# Shaping a nanobody against a bacterial isomerase

Our target is 5-carboxymethyl-2-hydroxymuconate isomerase from Rhodospirillales. The site we are looking at is formed by two helical stretches and a short piece of loop.

Target sequence: MPHCIVEYAAPLQNQINVSSLVDDLFSGMVDTGLFDPTTIKVRAVPSDHFKTGSDKQLYIHTTVKLLPGRSSQQKETLGQALMDIKAQALAGAAMLSVEVVDLSDAYFK

Starting nanobody: QLQLVESGGGLVQAGGSMRLSCAASRNIIALVVGWHRQAPGKQRELVAKILLGSTDYADSVKGRFTISRDNTKNTVYLQMNSLKVEDTAVYYCAAARLLGPWGYWGQGTQVTVSS

The predicted pose of the binder on its target:
Amino acid sequence: MPHCIVEYAAPLQNQINVSSLVDDLFSGMVDTGLFDPTTIKVRAVPSDHFKTGSDKQLYIHTTVKLLPGRSSQQKETLGQALMDIKAQALAGAAMLSVEVVDLSDAYFK
Amino acid sequence: QLQLVESGGGLVQAGGSMRLSCAASRNIIALVVGWHRQAPGKQRELVAKILLGSTDYADSVKGRFTISRDNTKNTVYLQMNSLKVEDTAVYYCAAARLLGPWGYWGQGTQVTVSS
């Protein structure tokens, strides 16, 4: 049931292949073995208007929302794997971040 | 689908060095990758493994072998230094999901250390 949401500064689409990044993140989530692959959802959403505290640095932030029950170590390993996948795809083009959070108990599917 | 192909094995004199390569057919960043070896008449044993930046080694090879990866080439290496005759074995590259068994295997490459 995991949702992987990629928010990126829109100009990044001119420097990297965002569709390929979505595919790589999906494959990485499969490779973790934490999820039924048929339930994984990954999407990317551009930000047309943004500002960061750093000089004109582009950014890309990724949130994974997953069902409760994974350990802190499992979430940290997942987050680091997605960070490394992003780092390879971005090759220094943007600031990177990943957050892994539990879905609320008010989740309907 | 994941294919793993080992290369770099061969004959080397004791005290020598050799580097094995494991080329993956796709991105393996989120997988555990390990080198296993099987000497004649012995059980296969895990020699080294790598996950992200974390490495672990069998006691028999600590300080002599180094596992590393190059994600731009989808390749994992085993640098073997100060080789001993006891290191003679077929070396296999294997991969596992984080909580799973070693589910992906290469065909193996022979390493022979002569006196």

Numbering runs sequentially along each chain and follows no antibody scheme. One side of the target site extends from Gly28 past Asp31 and Thr32 into the loop at Gly33 and Leu34. The other is the helix from Gln73 to Gln88.

The nanobody's first binding loop, CDR1, spans both sides. CDR2 rests Leu52 on the target's Gln80 and Ala81, and CDR3 lies around the target's Thr32. Every structure and effect on binding here is a computed estimate, not a measurement.

## 1. Arg97→Lys

We begin in CDR3, where Arg97 lies against the target's Asp31 and Gly33. With lysine, the nanobody is predicted to bind more tightly, and this variant becomes the running best. Lysine touches the same residues, so the contacts don't explain the gain.

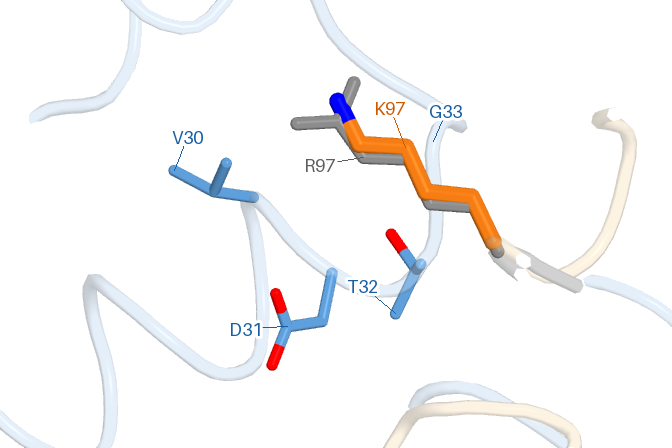
Arg97→Lys, with the old side chain in gray, the new one in orange, and target Val30, Asp31, Thr32 and Gly33 in blue. These views use one predicted model apiece and draw its polar contacts as dashes; the discussion ignores those that don't recur across predictions.

## 2. Leu31→Tyr and Lys97→Asn

Leu31 in CDR1 rests on the target's Asp31, while Lys97 meets that aspartate and Gly33. Swapping both has a strongly negative predicted effect. Tyr31 hydrogen-bonds to Asp31, Asn97 touches target Thr32 and Gly33, and neighboring binder residues pick up contacts. Added contacts evidently need not help, and we can't tell which swap is responsible.

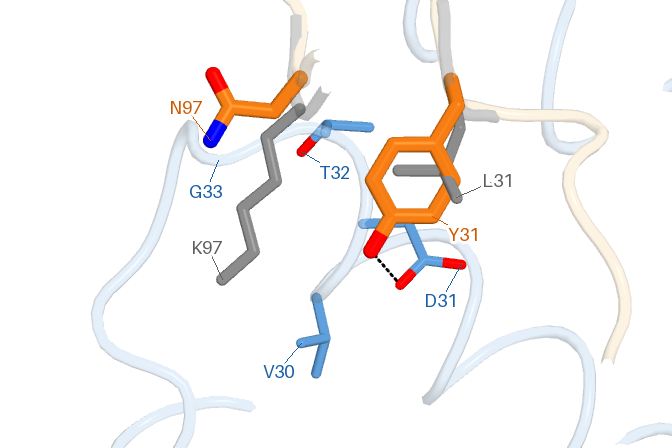
Leu31→Tyr and Lys97→Asn beside target Val30 through Gly33.

## 3. Leu31→Asn

Now Leu31 alone, still against the target's Asp31, becomes asparagine. Predicted binding is greatly reduced, and the nanobody can't be placed reliably. Asparagine is similar in size but polar, which suggests that leucine's hydrophobic surface matters.

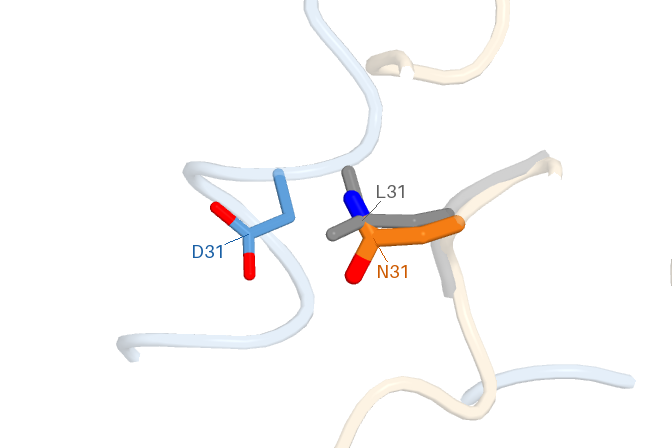
Leu31→Asn beside target Asp31.

## 4. Gly53→Arg

Over in CDR2, Gly53 makes no lasting contact with the target. Arginine here is predicted to be advantageous, and we carry it forward. It lies along the target's Gln80 and forms a salt bridge with Asp84, so the likely benefit is a positive charge that can reach this acidic spot.

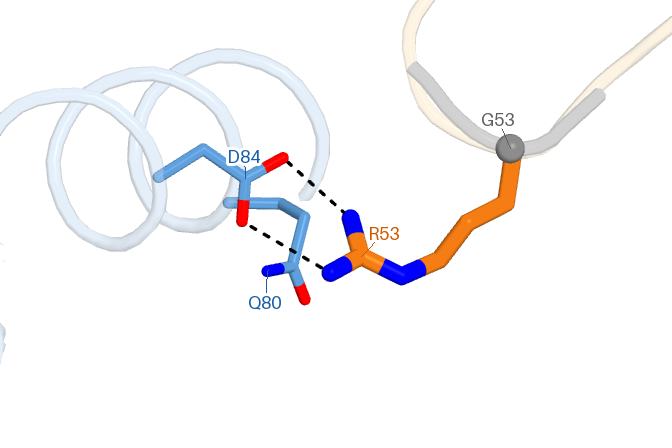
Gly53→Arg with target Gln80 and Asp84.

## 5. Leu31→Thr and Arg53→Thr

Threonine replaces both Leu31, which touches target Asp31, and Arg53, which reaches target Gln80 and Asp84. This variant is predicted to bind far more weakly. No convincing arrangement emerges. Losing the hydrophobic side chain, the salt bridge or both could be the cause.

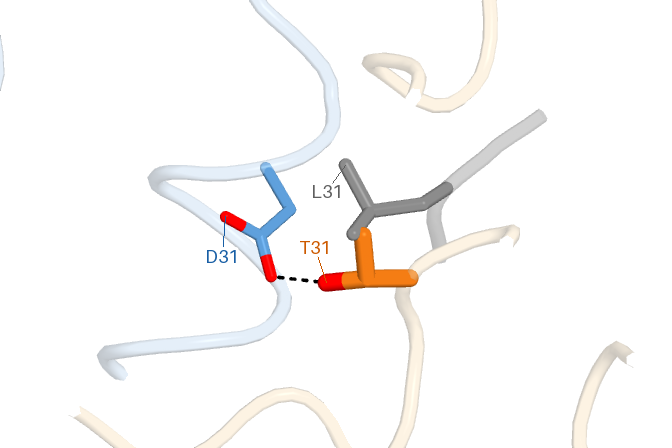
The Leu31→Thr swap with target Asp31.

## 6. Leu98→Ile and Leu99→Tyr

Back in CDR3, Leu98 sits against the target's Thr32, with a hydrogen bond between their backbones, and Leu99 only grazes target Gln74. With both swapped, predicted binding is improved, giving us a new running best.

Ile98 makes backbone hydrogen bonds with target Asp31 and Thr32 and nestles against Thr32 and Thr77. Tyr99 also bonds backbone to backbone with Thr32, and leans on target Leu34 and Gln74. Elsewhere, the binder's Ile29 gains contact with target Gln88, while its Leu52 lets go of Thr77 and its framework Asn71 loses a hydrogen bond to Gln88. Together, the swaps probably seat CDR3 more snugly along the target's backbone.

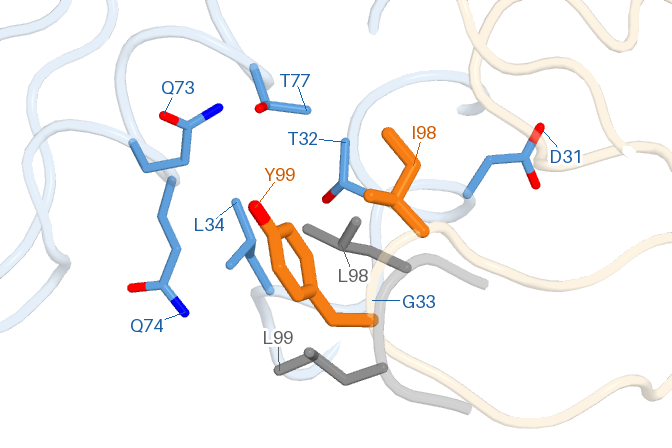
Leu98→Ile and Leu99→Tyr among target Asp31, Thr32, Leu34, Gln74 and Thr77.

## 7. Ile29→Tyr

Ile29 in CDR1 fits against the target's Asp84, Ile85 and Gln88. Tyrosine is predicted to be very damaging. It keeps Ile85 and Gln88 but loses Asp84, perhaps because a long, flat ring fits this helix less well than a compact, branched side chain.

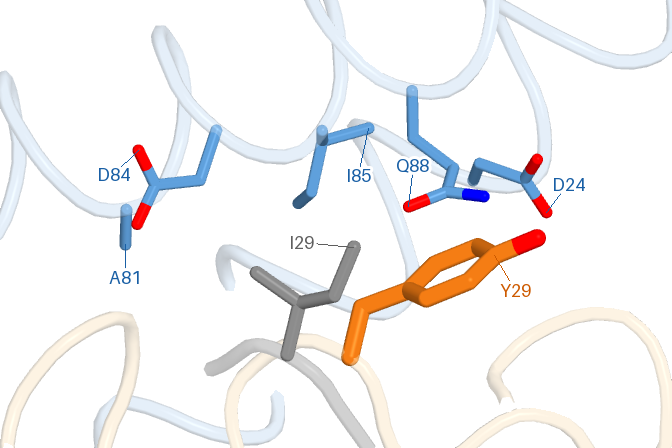
Ile29→Tyr near target Asp84, Ile85 and Gln88.

## 8. Lys97→Leu

What if Lys97, next to the target's Asp31 and Gly33, becomes an uncharged leucine? Predicted binding is essentially unchanged, and we keep lysine. Leucine holds the same contacts, and the binder's Asn71 regains its bond to target Gln88. Despite the nearby aspartate, charge seems dispensable here.

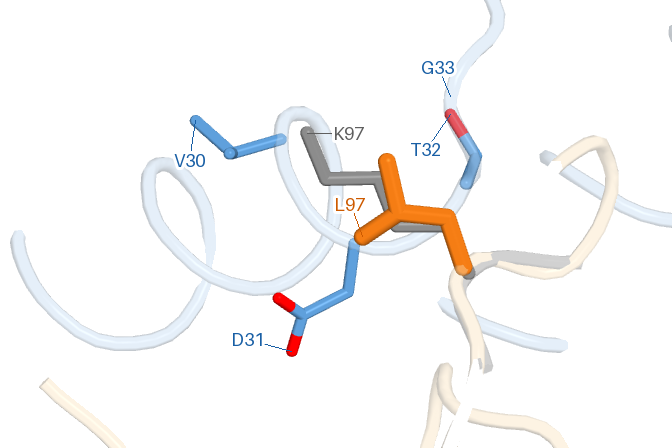
Lys97→Leu beside target Val30 through Gly33.

## 9. Tyr99→Leu

Tyr99 bonds to the backbone of target Thr32 and touches Leu34 and Gln74. Returning it to leucine has a negative predicted effect. Of those contacts only Leu34 remains. The binder's Ile98 also loses target Thr77, and its Ile29 loses Gln88, although its Asn71 bonds to Gln88 again. This variant isolates a contribution from tyrosine, whose ring may steady the loop.

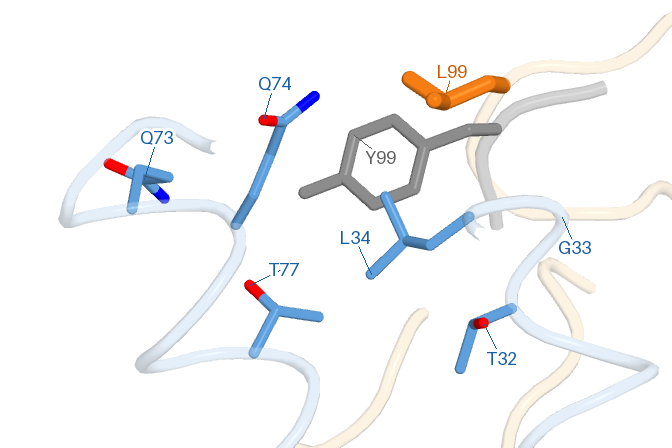
Tyr99→Leu with target Thr32, Leu34, Gln74 and Thr77.

## 10. Lys97→Val

Here valine takes the place of Lys97 against the target's Asp31 and Gly33. The nanobody is predicted to bind much more weakly. Valine keeps both contacts, but Tyr99 loses its backbone bond to target Thr32, and Ile29 slips off target Gln88. A short side chain that branches right beside the backbone may disturb the loop's shape.

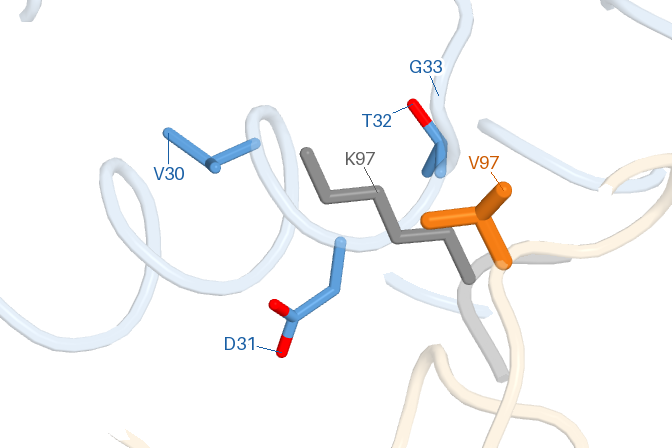
Lys97→Val beside target Val30 through Gly33.

## 11. Ala30→Gly

Ala30 in CDR1 sits on the target's Gly28, and glycine removes just its methyl group. The predicted effect is strongly negative, leaving no dependable picture of the complex. That methyl plausibly fills the space over Gly28, and glycine may also loosen CDR1.

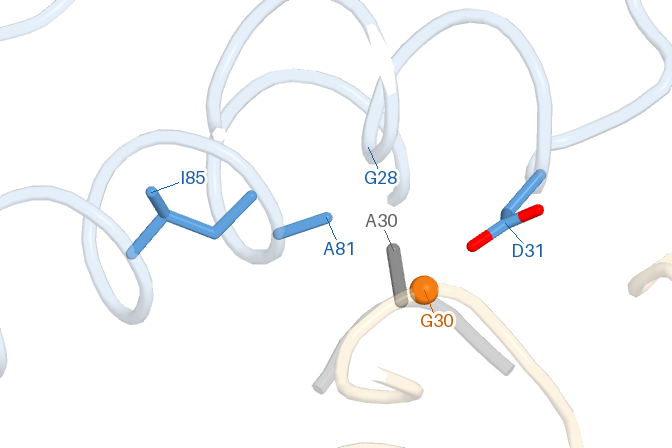
Ala30→Gly with target Gly28, Asp31, Ala81 and Ile85.

## 12. Lys97→Arg

Next, Lys97, touching target Asp31 and Gly33, goes back to arginine. The swap is predicted to be tolerated, with no real gain, so lysine stays. The contacts are the same, and they don't tell us why lysine's earlier advantage is absent in this background.

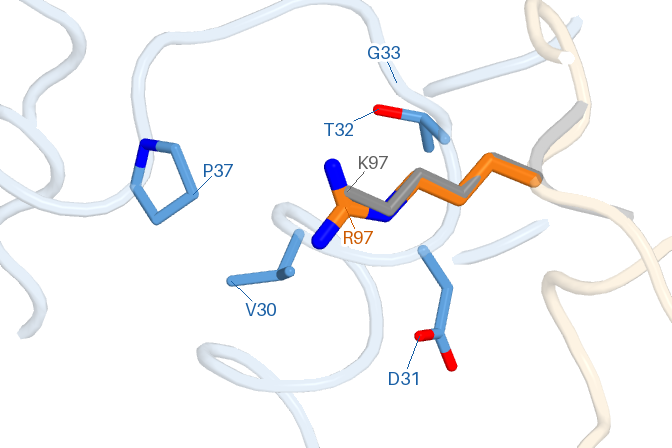
Lys97→Arg with target Val30 through Gly33 and Pro37.

## 13. Ile98→Phe

Ile98 has backbone bonds to the target's Asp31 and Thr32 and lies against Thr32 and Thr77. With phenylalanine, predicted binding is reduced. The bond to Asp31 disappears, as does Tyr99's to Thr32, though Lys97 gains one to the backbone of target Val30. The bulkier ring probably nudges CDR3 out of alignment.

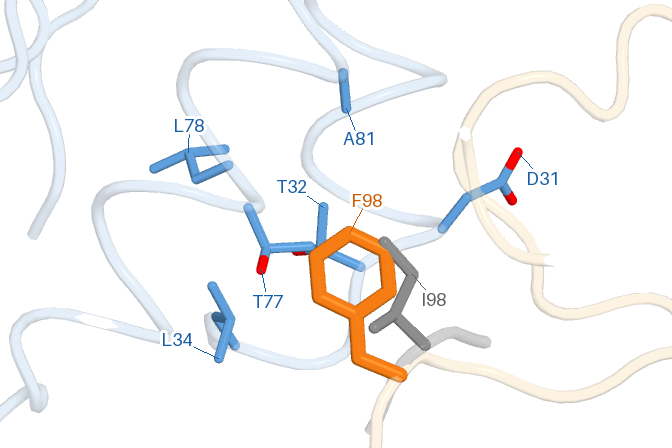
Ile98→Phe among target Asp31, Thr32, Leu34 and Thr77.

## 14. Arg26→Leu

Arg26 in CDR1 forms a salt bridge with the target's Asp31. Leucine is predicted to be severely damaging, and the nanobody's position becomes uncertain. The likely reason is that leucine has neither the charge nor the reach for that pairing.

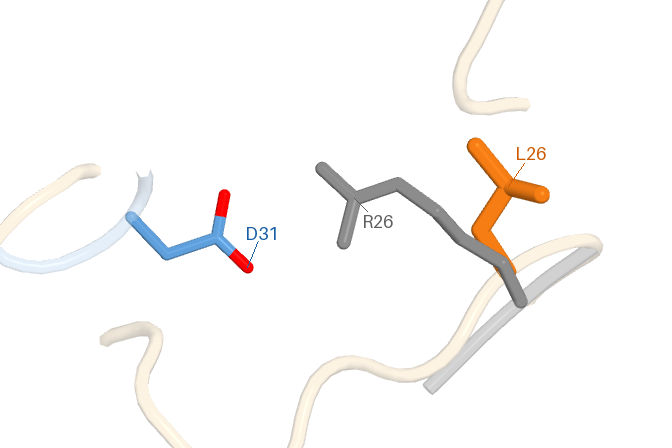
Arg26→Leu, laid onto the earlier design's pose, with target Asp31.

## 15. Arg26→Ala

The same arginine, partner of target Asp31, now becomes a small alanine. Predicted binding is sharply reduced, again without a trustworthy placement. Since large and small neutral replacements fare alike, the missing salt bridge is a better explanation than a clash.

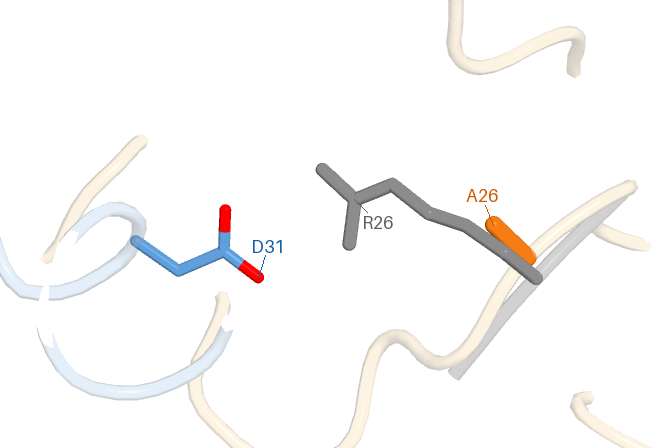
Arg26→Ala, laid onto the earlier design's pose, with target Asp31.

## 16. Arg53→Leu

In CDR2, Arg53 pairs with the target's Asp84. The leucine variant is predicted to bind more weakly. Like the original glycine, leucine finds no stable contact, which supports the idea that the salt bridge is what helps. The penalty is smaller than at Arg26.

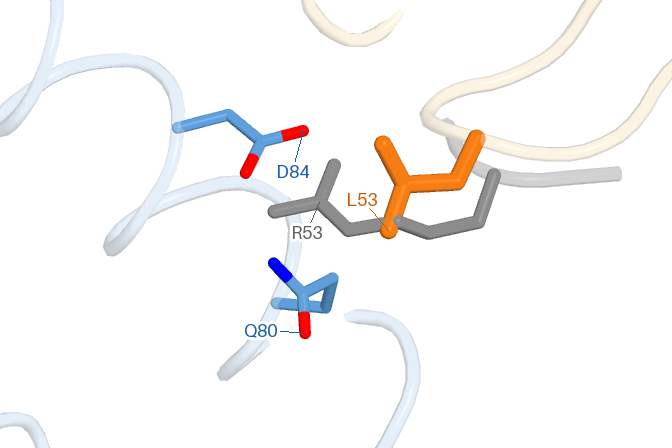
Arg53→Leu with target Gln80 and Asp84.

## 17. Ala30→Leu and Lys97→Arg

This variant enlarges both Ala30, over target Gly28, and Lys97, beside target Asp31 and Gly33. The predicted effect is heavily negative, and no clear binding arrangement is found. Arginine alone was tolerated, so suspicion falls on Leu30, which is probably too big for the space.

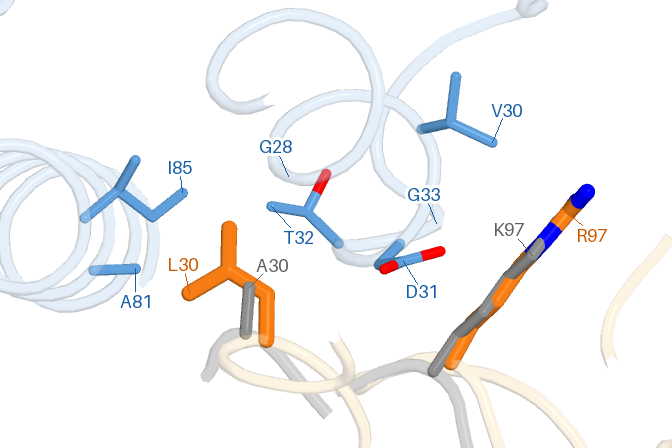
Ala30→Leu and Lys97→Arg with target Gly28, Asp31, Gly33, Ala81 and Ile85.

## 18. Lys97→Gly

Glycine strips away the side chain that Lys97 lays against target Asp31 and Gly33. Predicted binding is greatly reduced. Gly97 merely brushes target Asp31 and Thr32, and the backbone bonds from Ile98 to Asp31 and from Tyr99 to Thr32 vanish, although Asn71 regains its bond to target Gln88. The side chain at 97 seems to help hold its neighbors in place.

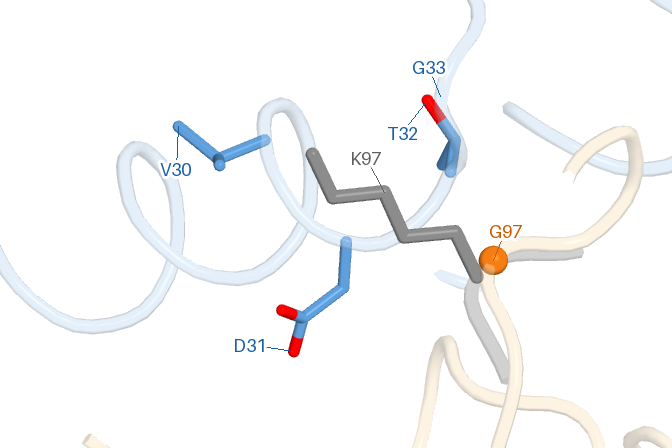
Lys97→Gly beside target Val30 through Gly33.

## What this target wants

The best design overall is variant 6, carrying Gly53→Arg, Arg97→Lys, Leu98→Ile and Leu99→Tyr. It is predicted to bind far more tightly than the start, with a confidently modelled interface.

Final nanobody: QLQLVESGGGLVQAGGSMRLSCAASRNIIALVVGWHRQAPGKQRELVAKILLRSTDYADSVKGRFTISRDNTKNTVYLQMNSLKVEDTAVYYCAAAKIYGPWGYWGQGTQVTVSS

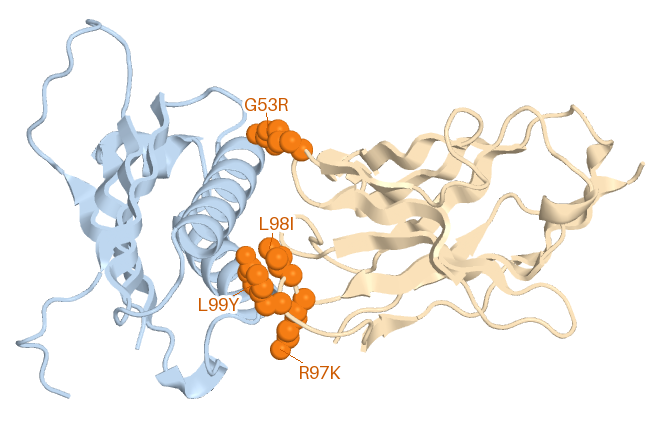
The whole final complex, with the target in pale blue, the binder in pale orange and the side chains that differ from the start as orange spheres.

So what do we take away? The predictions favor arginines at binder positions 26 and 53, paired with the target's Asp31 and Asp84. In CDR1 they favor closely fitted hydrophobic residues: isoleucine at 29, a small alanine at 30 and leucine at 31.

In CDR3 they favor backbone hydrogen bonds to the target's Asp31 and Thr32, supported by isoleucine at 98 and tyrosine at 99. Position 97 accepts lysine, arginine or leucine, so length and shape appear to count for more than charge.

They argue against removing the arginine at 26 or 53, aromatic rings at 29 or 98, shrinking or probably enlarging Ala30, polar replacements at 31, and valine or glycine at 97.